The starting design was an 87-residue helical minibinder that lay against an acidic face of ribulose-phosphate 3-epimerase from a Paceibacterota bacterium, mainly through its first and fourth helices. Nothing was assayed: all structures and effects on binding were predicted by a model.

Target sequence: MQISPAILTDSLATFSQQLELVKEVPEIKTIQIDIVDAIFADNITLNPSDLVDFDFGKLLIDFHLMTEEPMDYVWELIDCGQQLPTQSVIAQVEKMSYQLDFLEEVKKAGWQAGLAINLFTPLETIEEAAWEYLDQVLLMAVEAGEQGQGFNFSVFAKIEELKILIKKFNKESKISIDGGIKIEQLKFLQKAGVDQIAVGSALFNAESFKNEYNKLKKELA

Starting design: MDELREALKAYARARIRRIARRFGGDVEAALEEFLANEDNLDAVFDAAEERYRDLFENPRTPRDFRLLQFIVENKLDRAFYRRRRRR

A model of the two together, with the target as the first chain:
Amino acid sequence: MQISPAILTDSLATFSQQLELVKEVPEIKTIQIDIVDAIFADNITLNPSDLVDFDFGKLLIDFHLMTEEPMDYVWELIDCGQQLPTQSVIAQVEKMSYQLDFLEEVKKAGWQAGLAINLFTPLETIEEAAWEYLDQVLLMAVEAGEQGQGFNFSVFAKIEELKILIKKFNKESKISIDGGIKIEQLKFLQKAGVDQIAVGSALFNAESFKNEYNKLKKELA
Amino acid sequence: MDELREALKAYARARIRRIARRFGGDVEAALEEFLANEDNLDAVFDAAEERYRDLFENPRTPRDFRLLQFIVENKLDRAFYRRRRRR
Repeated sequence: MQISPAILTDSLATFSQQLELVKEVPEIKTIQIDIVDAIFADNITLNPSDLVDFDFGKLLIDFHLMTEEPMDYVWELIDCGQQLPTQSVIAQVEKMSYQLDFLEEVKKAGWQAGLAINLFTPLETIEEAAWEYLDQVLLMAVEAGEQGQGFNFSVFAKIEELKILIKKFNKESKISIDGGIKIEQLKFLQKAGVDQIAVGSALFNAESFKNEYNKLKKELA
Repeated sequence: MDELREALKAYARARIRRIARRFGGDVEAALEEFLANEDNLDAVFDAAEERYRDLFENPRTPRDFRLLQFIVENKLDRAFYRRRRRR
């Protein structure tokens, strides 16, 4: 099970500080960057093009779009091009007009494509045609868009439902979890068959980012 | 209203120009063409004001002004990048 630090901030200074903390741990290969547009949730972040001046080193970026019409952000990312080391683009399904068009455009750009499902959004919201293009499904264990919420254990029932859908529609789709993840959930998530987790405040608000990351990795060993 | 509107428009133009200079080439040229038509930025501001009317009419805190700045900047970004893909 892979652990990706997740940055959610509207501050260039905070982004710089958190990026440098991640870069101090060479085992970390992927960072998640959360994008919130004040419409999807009552919060804001930097936009992808605000980030083009940062040095990501060897890191790859998974973008989590918590926005209205996330296709608009795919077009922004295409213009950013090679200035951002984009690996995947994952969008919340709840304010998206066309799932298939989004997924196709992300794949055409050369990125892995995903849909994110909010805590109380049912999995049948994913259109059957979309499954062909889904490299991952991200399940929120909290309401998307804000930090500091507690992990909701009801997500485990959704993980079991998602495994059935993956088996039915194929495939090699990965299961990702985001929201309120701390060390006490790691063993349960690993046993449930989760492939990737995004961890935000538990890492960045720790006394030592590096030591907390090492504790999380050790828990999985 | 007129002073706040012109300040927010000025901040949004400055930010998107700074970013477009990093891309250079046809992105920067397309941005200057987009901004040369004042109607484009006015439409962005009008749409933002319509959605967030209470905030635009009654800003009270530094956080309120920061949110207004973000809203205008973000809607300008969406309008510009969307238009580039229609061409």

On helix 1, the binder's R15 and R22 paired with target aspartates, while I19 and F23 rested around the target's S49 and V52. Helix 4 placed F70 against a target loop, N74 and D77 against the target's N47, and Y81 against its W75, with arginines reaching to the surrounding acids. Each step edited the best design so far, called the working design.

The first step combined R22E and R78F. R22 had touched the target's V52 and formed a salt bridge with D53, while R78 had paired with the target's E76, lain against Y73 and hydrogen-bonded to the D72 backbone. The variant was predicted to be a far worse binder than the working design and was discarded. It could not be placed reliably on the target, so its contacts were unknown. Losing positive charge against an acidic surface was a plausible cause, but neither edit could be singled out.

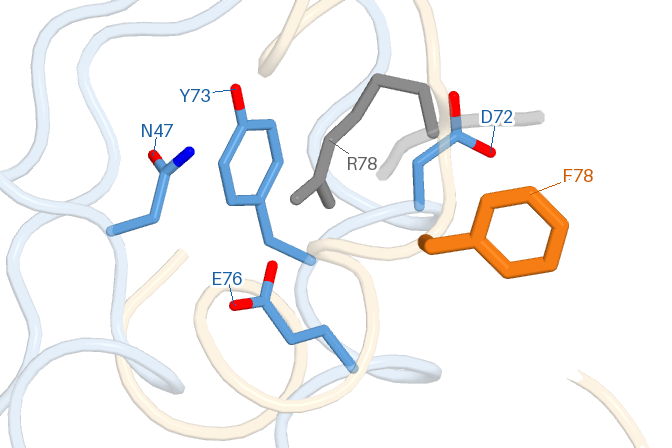
R78F, laid onto the earlier pose, with the old side chain in gray, the new one in orange and target residues N47, D72, Y73 and E76 in blue. Dashes in these pictures mark polar contacts in a single prediction; the text goes by what most predictions agree on, which may be fewer bonds.

The second step joined R78F to R15Y, replacing both the arginine beside the target's D72, Y73 and E76 and the one paired with its D50. In the prediction, this variant performed far worse than the working design. Again no trustworthy pose emerged. The shared edit cast suspicion on R78F, since phenylalanine can supply neither a salt bridge nor a side-chain hydrogen bond, although it had not been tested alone.

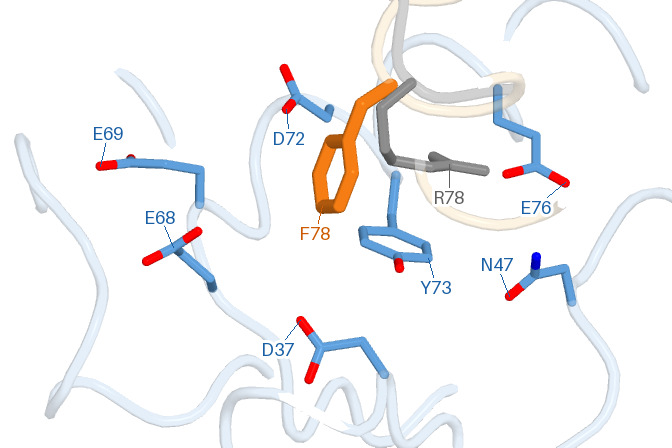
R78F in the second variant, laid onto the earlier pose near target residues E68, D72, Y73 and E76.

Next came R66Y and F70Y. R66 had held the target's D10 by both side chain and backbone, and F70 had rested on its D37, A38 and I44. The pair was expected to leave the binder less able to bind and was not kept. Y66 hydrogen-bonded to the target's D10 and touched I44, while Y70 reached the backbone of its V36 but left A38. The new hydrogen bonds may have been poor compensation for a salt bridge.

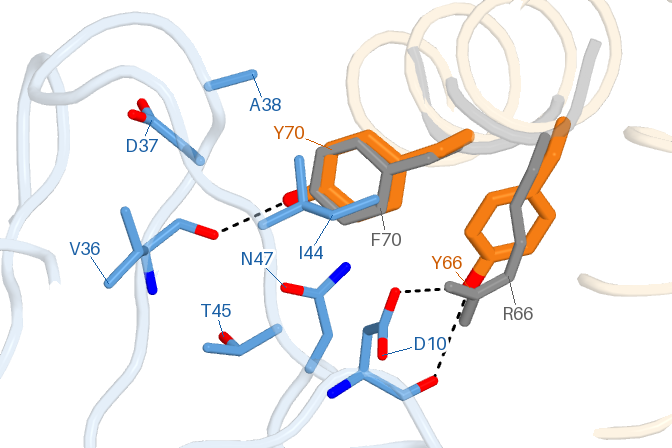
F70Y and R66Y with target residues D10, V36, D37, A38 and I44.

V44T changed a residue on the binder's helix 3 that had no steady contact with the target. As modelled, the variant engaged the target more strongly, and it became the working design. Threonine, similar to valine in shape but polar, made no steady contact either, and the binder's R66 lost its packing against the target's D10. The contacts did not explain the gain.

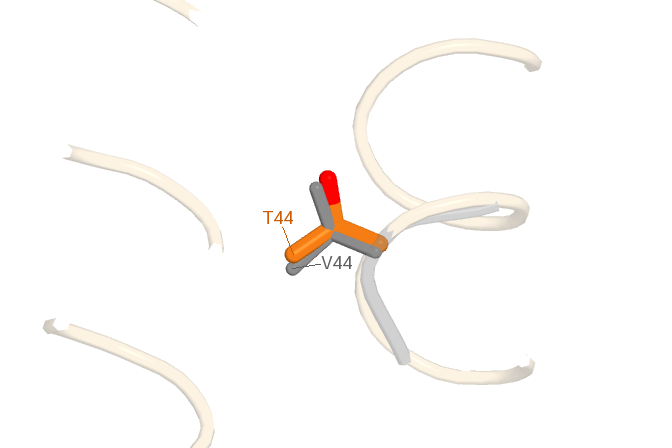
V44T, with no target residue close enough to be drawn.

With T44 in place, F23Y and R84D were tried together. F23 had nestled among the target's V52, C80 and Q83, and R84 had formed a salt bridge with its D79. The variant was predicted to be a worse binder and was set aside. Y23 shifted from the target's V52 toward D79, and D84 made no lasting contact, although the binder's R83 now paired with D79. Either a hydroxyl in a largely nonpolar site or an added acid near the target's D79 could have been responsible.

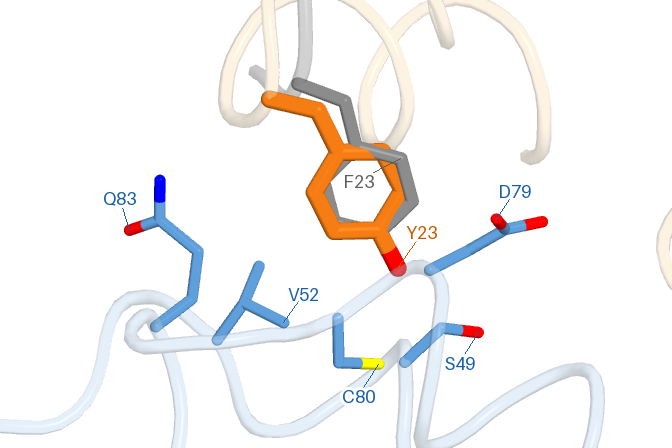
F23Y with target residues V52, D79, C80 and Q83.

N74S shortened a helix 4 side chain that had hydrogen-bonded to the target's N47 and Y73. This variant was computed to perform far worse than the working design. Serine kept the bond to N47 but not to Y73. Elsewhere, the binder's R66 and F70 came away from the target's I44 and A38, respectively, and R78 lost its bond to the target's D72 backbone. The longer amide probably helped seat the whole helix by spanning its partners.

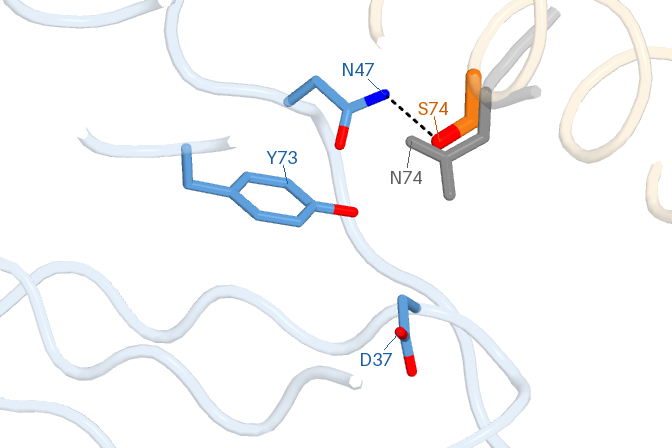
N74S with target residues D37, N47 and Y73.

F23L replaced the ring lying against the target's V52, C80 and Q83 with a smaller aliphatic group. The edit was predicted to leave the binder better able to bind and was carried forward with V44T. Leucine kept the same neighbours, while the binder's R22 gained a hydrogen bond to the target's Q83 and its V27 settled against the target's D79. The salt bridge from binder R51 to target E68 was lost. Leucine may have filled the site while letting nearby residues approach more closely.

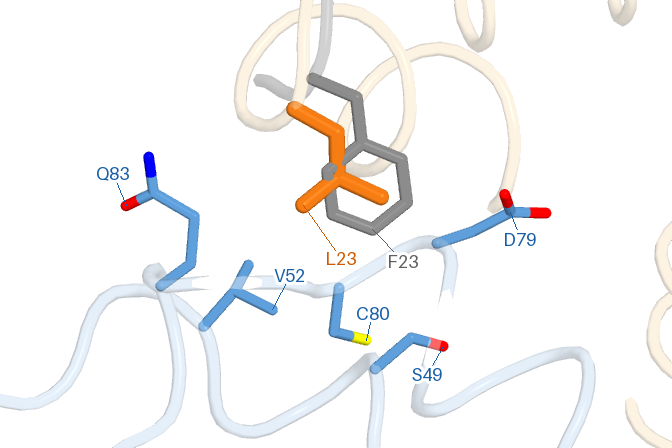
F23L with target residues V52, D79, C80 and Q83.

The following step paired Y52H with D77N. The binder's Y52, on helix 3, had only grazed the target's I39, whereas D77 had hydrogen-bonded to the target's N47 while sitting near the like charge of E76. The modelled variant engaged the target far less strongly and was dropped. H52 still grazed I39, but N77 kept only a faint contact with N47, and the binder's R22 and L23 both lost contacts with the target's Q83. The missing bond to N47 seemed the likelier cause, though this step could not separate the edits.

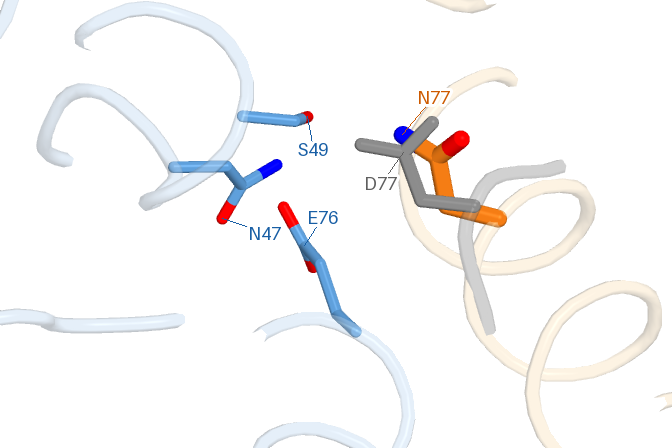
D77N with target residues N47, S49 and E76.

R22A and R84N then replaced two arginines. R22 had touched the target's V52, paired with D53 and hydrogen-bonded to Q83, while R84 had paired with the target's D79. The variant was predicted to be a better binder, and both edits entered the working design. A22 bonded to Q83 through its backbone, and N84 lay against the target's W75, hydrogen-bonding to that residue's backbone and to D79. The binder's I19 gained contact with target D50, R51 regained target E68, and R63 moved from target D10 and I44 to D42. The old salt bridges were evidently dispensable, perhaps because a compact amide fitted well at position 84, but the gain belonged to the pair.

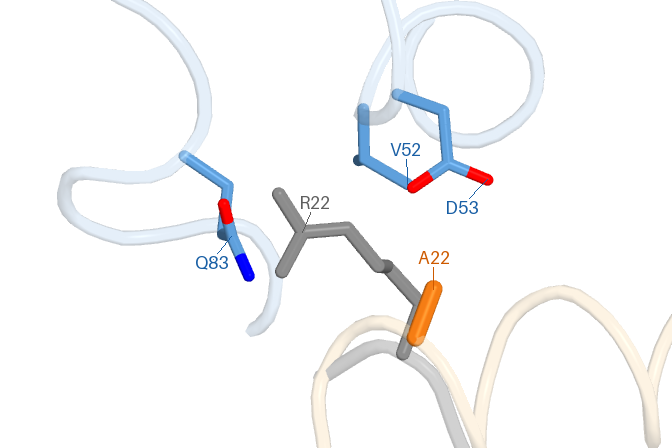
R22A with target residues V52, D53 and Q83.

Y52H was then made alone, at a tyrosine that now brushed the target's A38 and I39. In the prediction it performed about on par with the working design, which was retained. Histidine made no steady contact, and the binder's R63 lost its salt bridge to the target's D42. Position 52 appeared to contribute little to the interface.

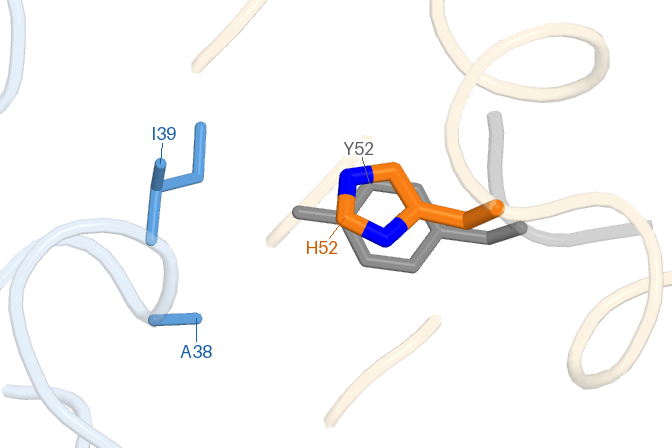
Y52H with target residues A38 and I39.

Y81L exchanged the helix 4 tyrosine that had lain across the target's W75, E76 and D79 and hydrogen-bonded to S49. The edit was expected to leave the binder far less able to bind, so tyrosine stayed. No dependable pose was obtained from which to read new contacts. Leucine lacks both the broad ring and the hydroxyl, and probably could not replace tyrosine as an anchor.

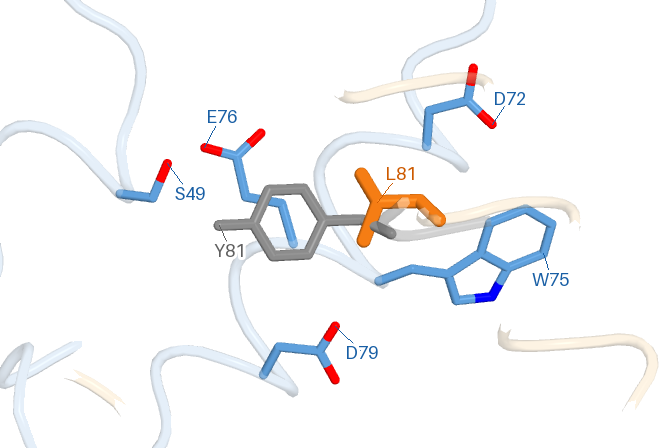
Y81L with target residues S49, W75, E76 and D79.

R63H and R66L altered the early part of helix 4, where R63 had paired with the target's D42 and R66 had gripped its D10 and touched I44. The variant was computed to engage the target far less strongly and was rejected. Neither new residue kept a steady contact, and farther along, the binder's D77 lost its bond to the target's N47. Long, positively charged side chains probably tethered this end to the acidic loops, although their separate contributions were unresolved.

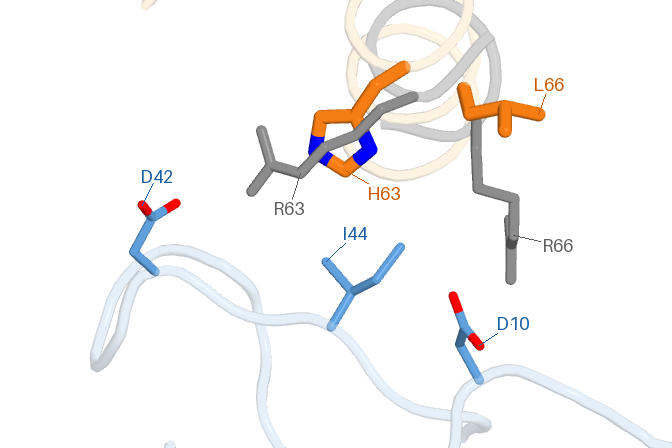
R66L and R63H with target residues D10, D42 and I44.

F70M was next combined with D77N, changing the ring on the target's D37, A38 and I44 and the aspartate bonded to its N47. The result was predicted to be a far worse binder than the working design. Methionine kept the target's I44 but otherwise moved to D10 and T45, while N77 only skimmed the target's N47 and S49. The binder's E73 also came near the target's D50, a like charge. Both altered packing and the lost hydrogen bond may have contributed.

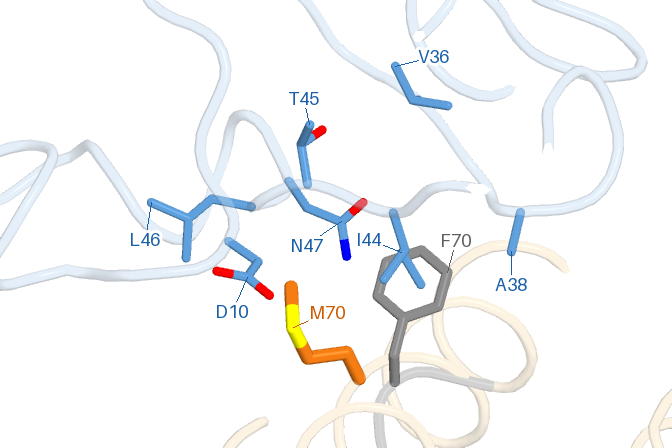
F70M with target residues D10, A38, I44 and T45.

Another step coupled V27I, at a helix 2 residue resting on the target's D79, with D77N at the partner of its N47. As modelled, the variant performed far worse than the working design. Isoleucine preserved the contact with D79, whereas N77 scarcely reached N47 and the binder's E73 again approached the target's D50. The recurring pattern pointed toward D77N.

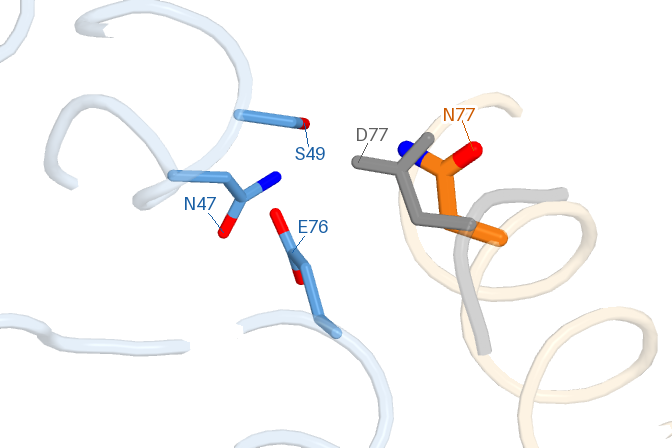
D77N, in the variant also carrying V27I, with target residues N47, S49 and E76.

D77N alone isolated the aspartate that had bonded to the target's N47 beside E76. This single edit was predicted to leave the binder far less able to bind, and D77 was retained. The bond to N47 disappeared, as did the one between binder Y81 and target S49, and the binder's I19 and L23 lost some packing. Neutralising an acid next to another acid might have been expected to help, but carboxylate is a stronger hydrogen-bond acceptor than an amide, and that advantage apparently outweighed any repulsion. The edit was sufficient to account for the losses in the earlier pairs containing it.

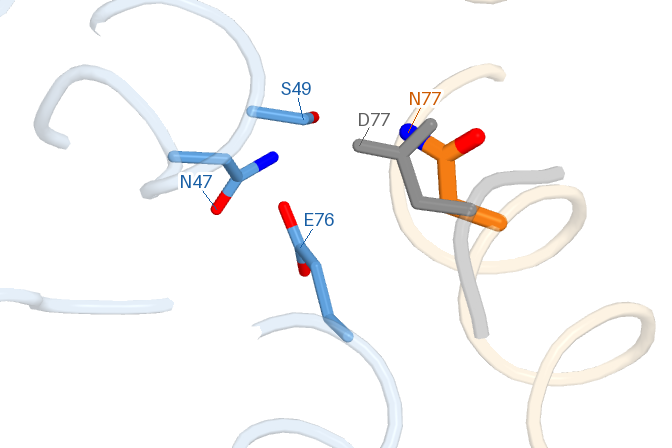
D77N alone with target residues N47, S49 and E76.

Y11R and V27I were then introduced together. Y11, on helix 1, had made no steady contact, and V27 had rested on the target's D79. The modelled variant engaged the target about as strongly as the working design did and was not adopted. R11 found no partner, I27 stayed on D79, and the binder's R66 lost its bond to the target's D10 backbone. An unpaired positive charge and a slightly larger side chain seemed together to add little.

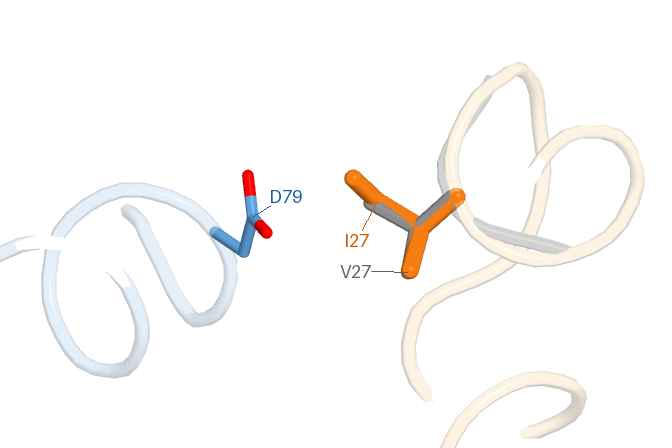
V27I with target residue D79.

R15H replaced the helix 1 arginine that had formed a salt bridge with the target's D50. The variant was predicted to be a worse binder, so R15 remained. Histidine made only glancing contact with D50, and the binder's R66 loosened its hold on the target's D10 and I44. Being shorter and mostly uncharged at neutral pH, histidine probably could not sustain the pairing.

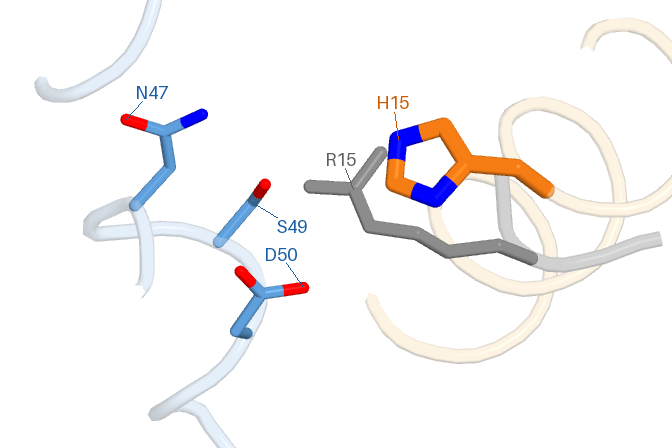
R15H with target residues N47, S49 and D50.

L23V shortened the side chain lodged among the target's V52, C80 and Q83. It was computed to perform far worse than the working design. Valine touched only V52, and the binder's I19 lost contact with the target's D50. Although leucine had improved on phenylalanine, valine was apparently too short to span the site.

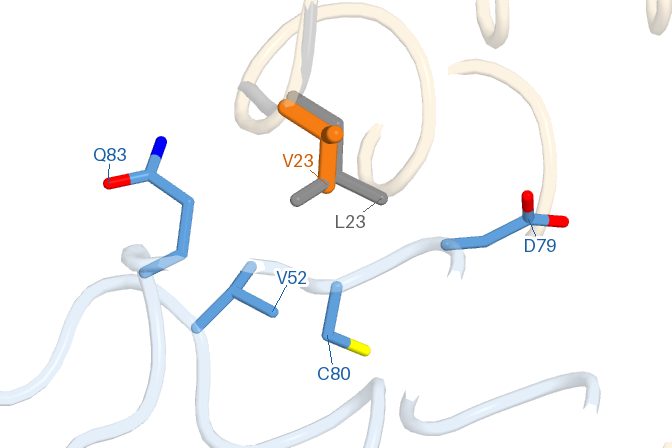
L23V with target residues V52, D79, C80 and Q83.

The best design overall therefore carried V44T, F23L, R22A and R84N. It was predicted to bind far better than the starting design, and its interface was modelled with confidence.

Final design: MDELREALKAYARARIRRIARALGGDVEAALEEFLANEDNLDATFDAAEERYRDLFENPRTPRDFRLLQFIVENKLDRAFYRRNRRR

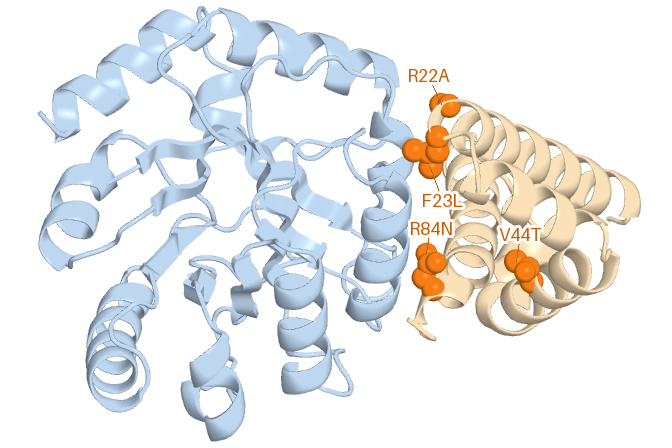
The final complex, with the target in pale blue, the binder in pale orange and the side chains that differ from the start as orange spheres.

Against this target, the predictions favored a binder anchored by helix 4, with asparagine at 74 bridging the target's N47 and Y73, aspartate at 77 bonding to N47, and tyrosine at 81 covering the target's W75, E76 and D79. Around this core they favored arginines that reached target acids: R15 on direct evidence, and R63, R66 and R78 on the evidence of paired edits, which also supported keeping F70 on the target loop. At binder position 23, leucine was preferred to both the bulkier phenylalanine and the shorter valine. Not every salt bridge was needed, since alanine at 22 and asparagine at 84 were jointly preferred to arginines, and threonine at binder position 44 helped for no evident reason. The predictions argued against shortening N74 or L23, neutralising D77, or removing the ring of Y81, and, less certainly, against placing new acids at 22 or 84 opposite an already acidic surface.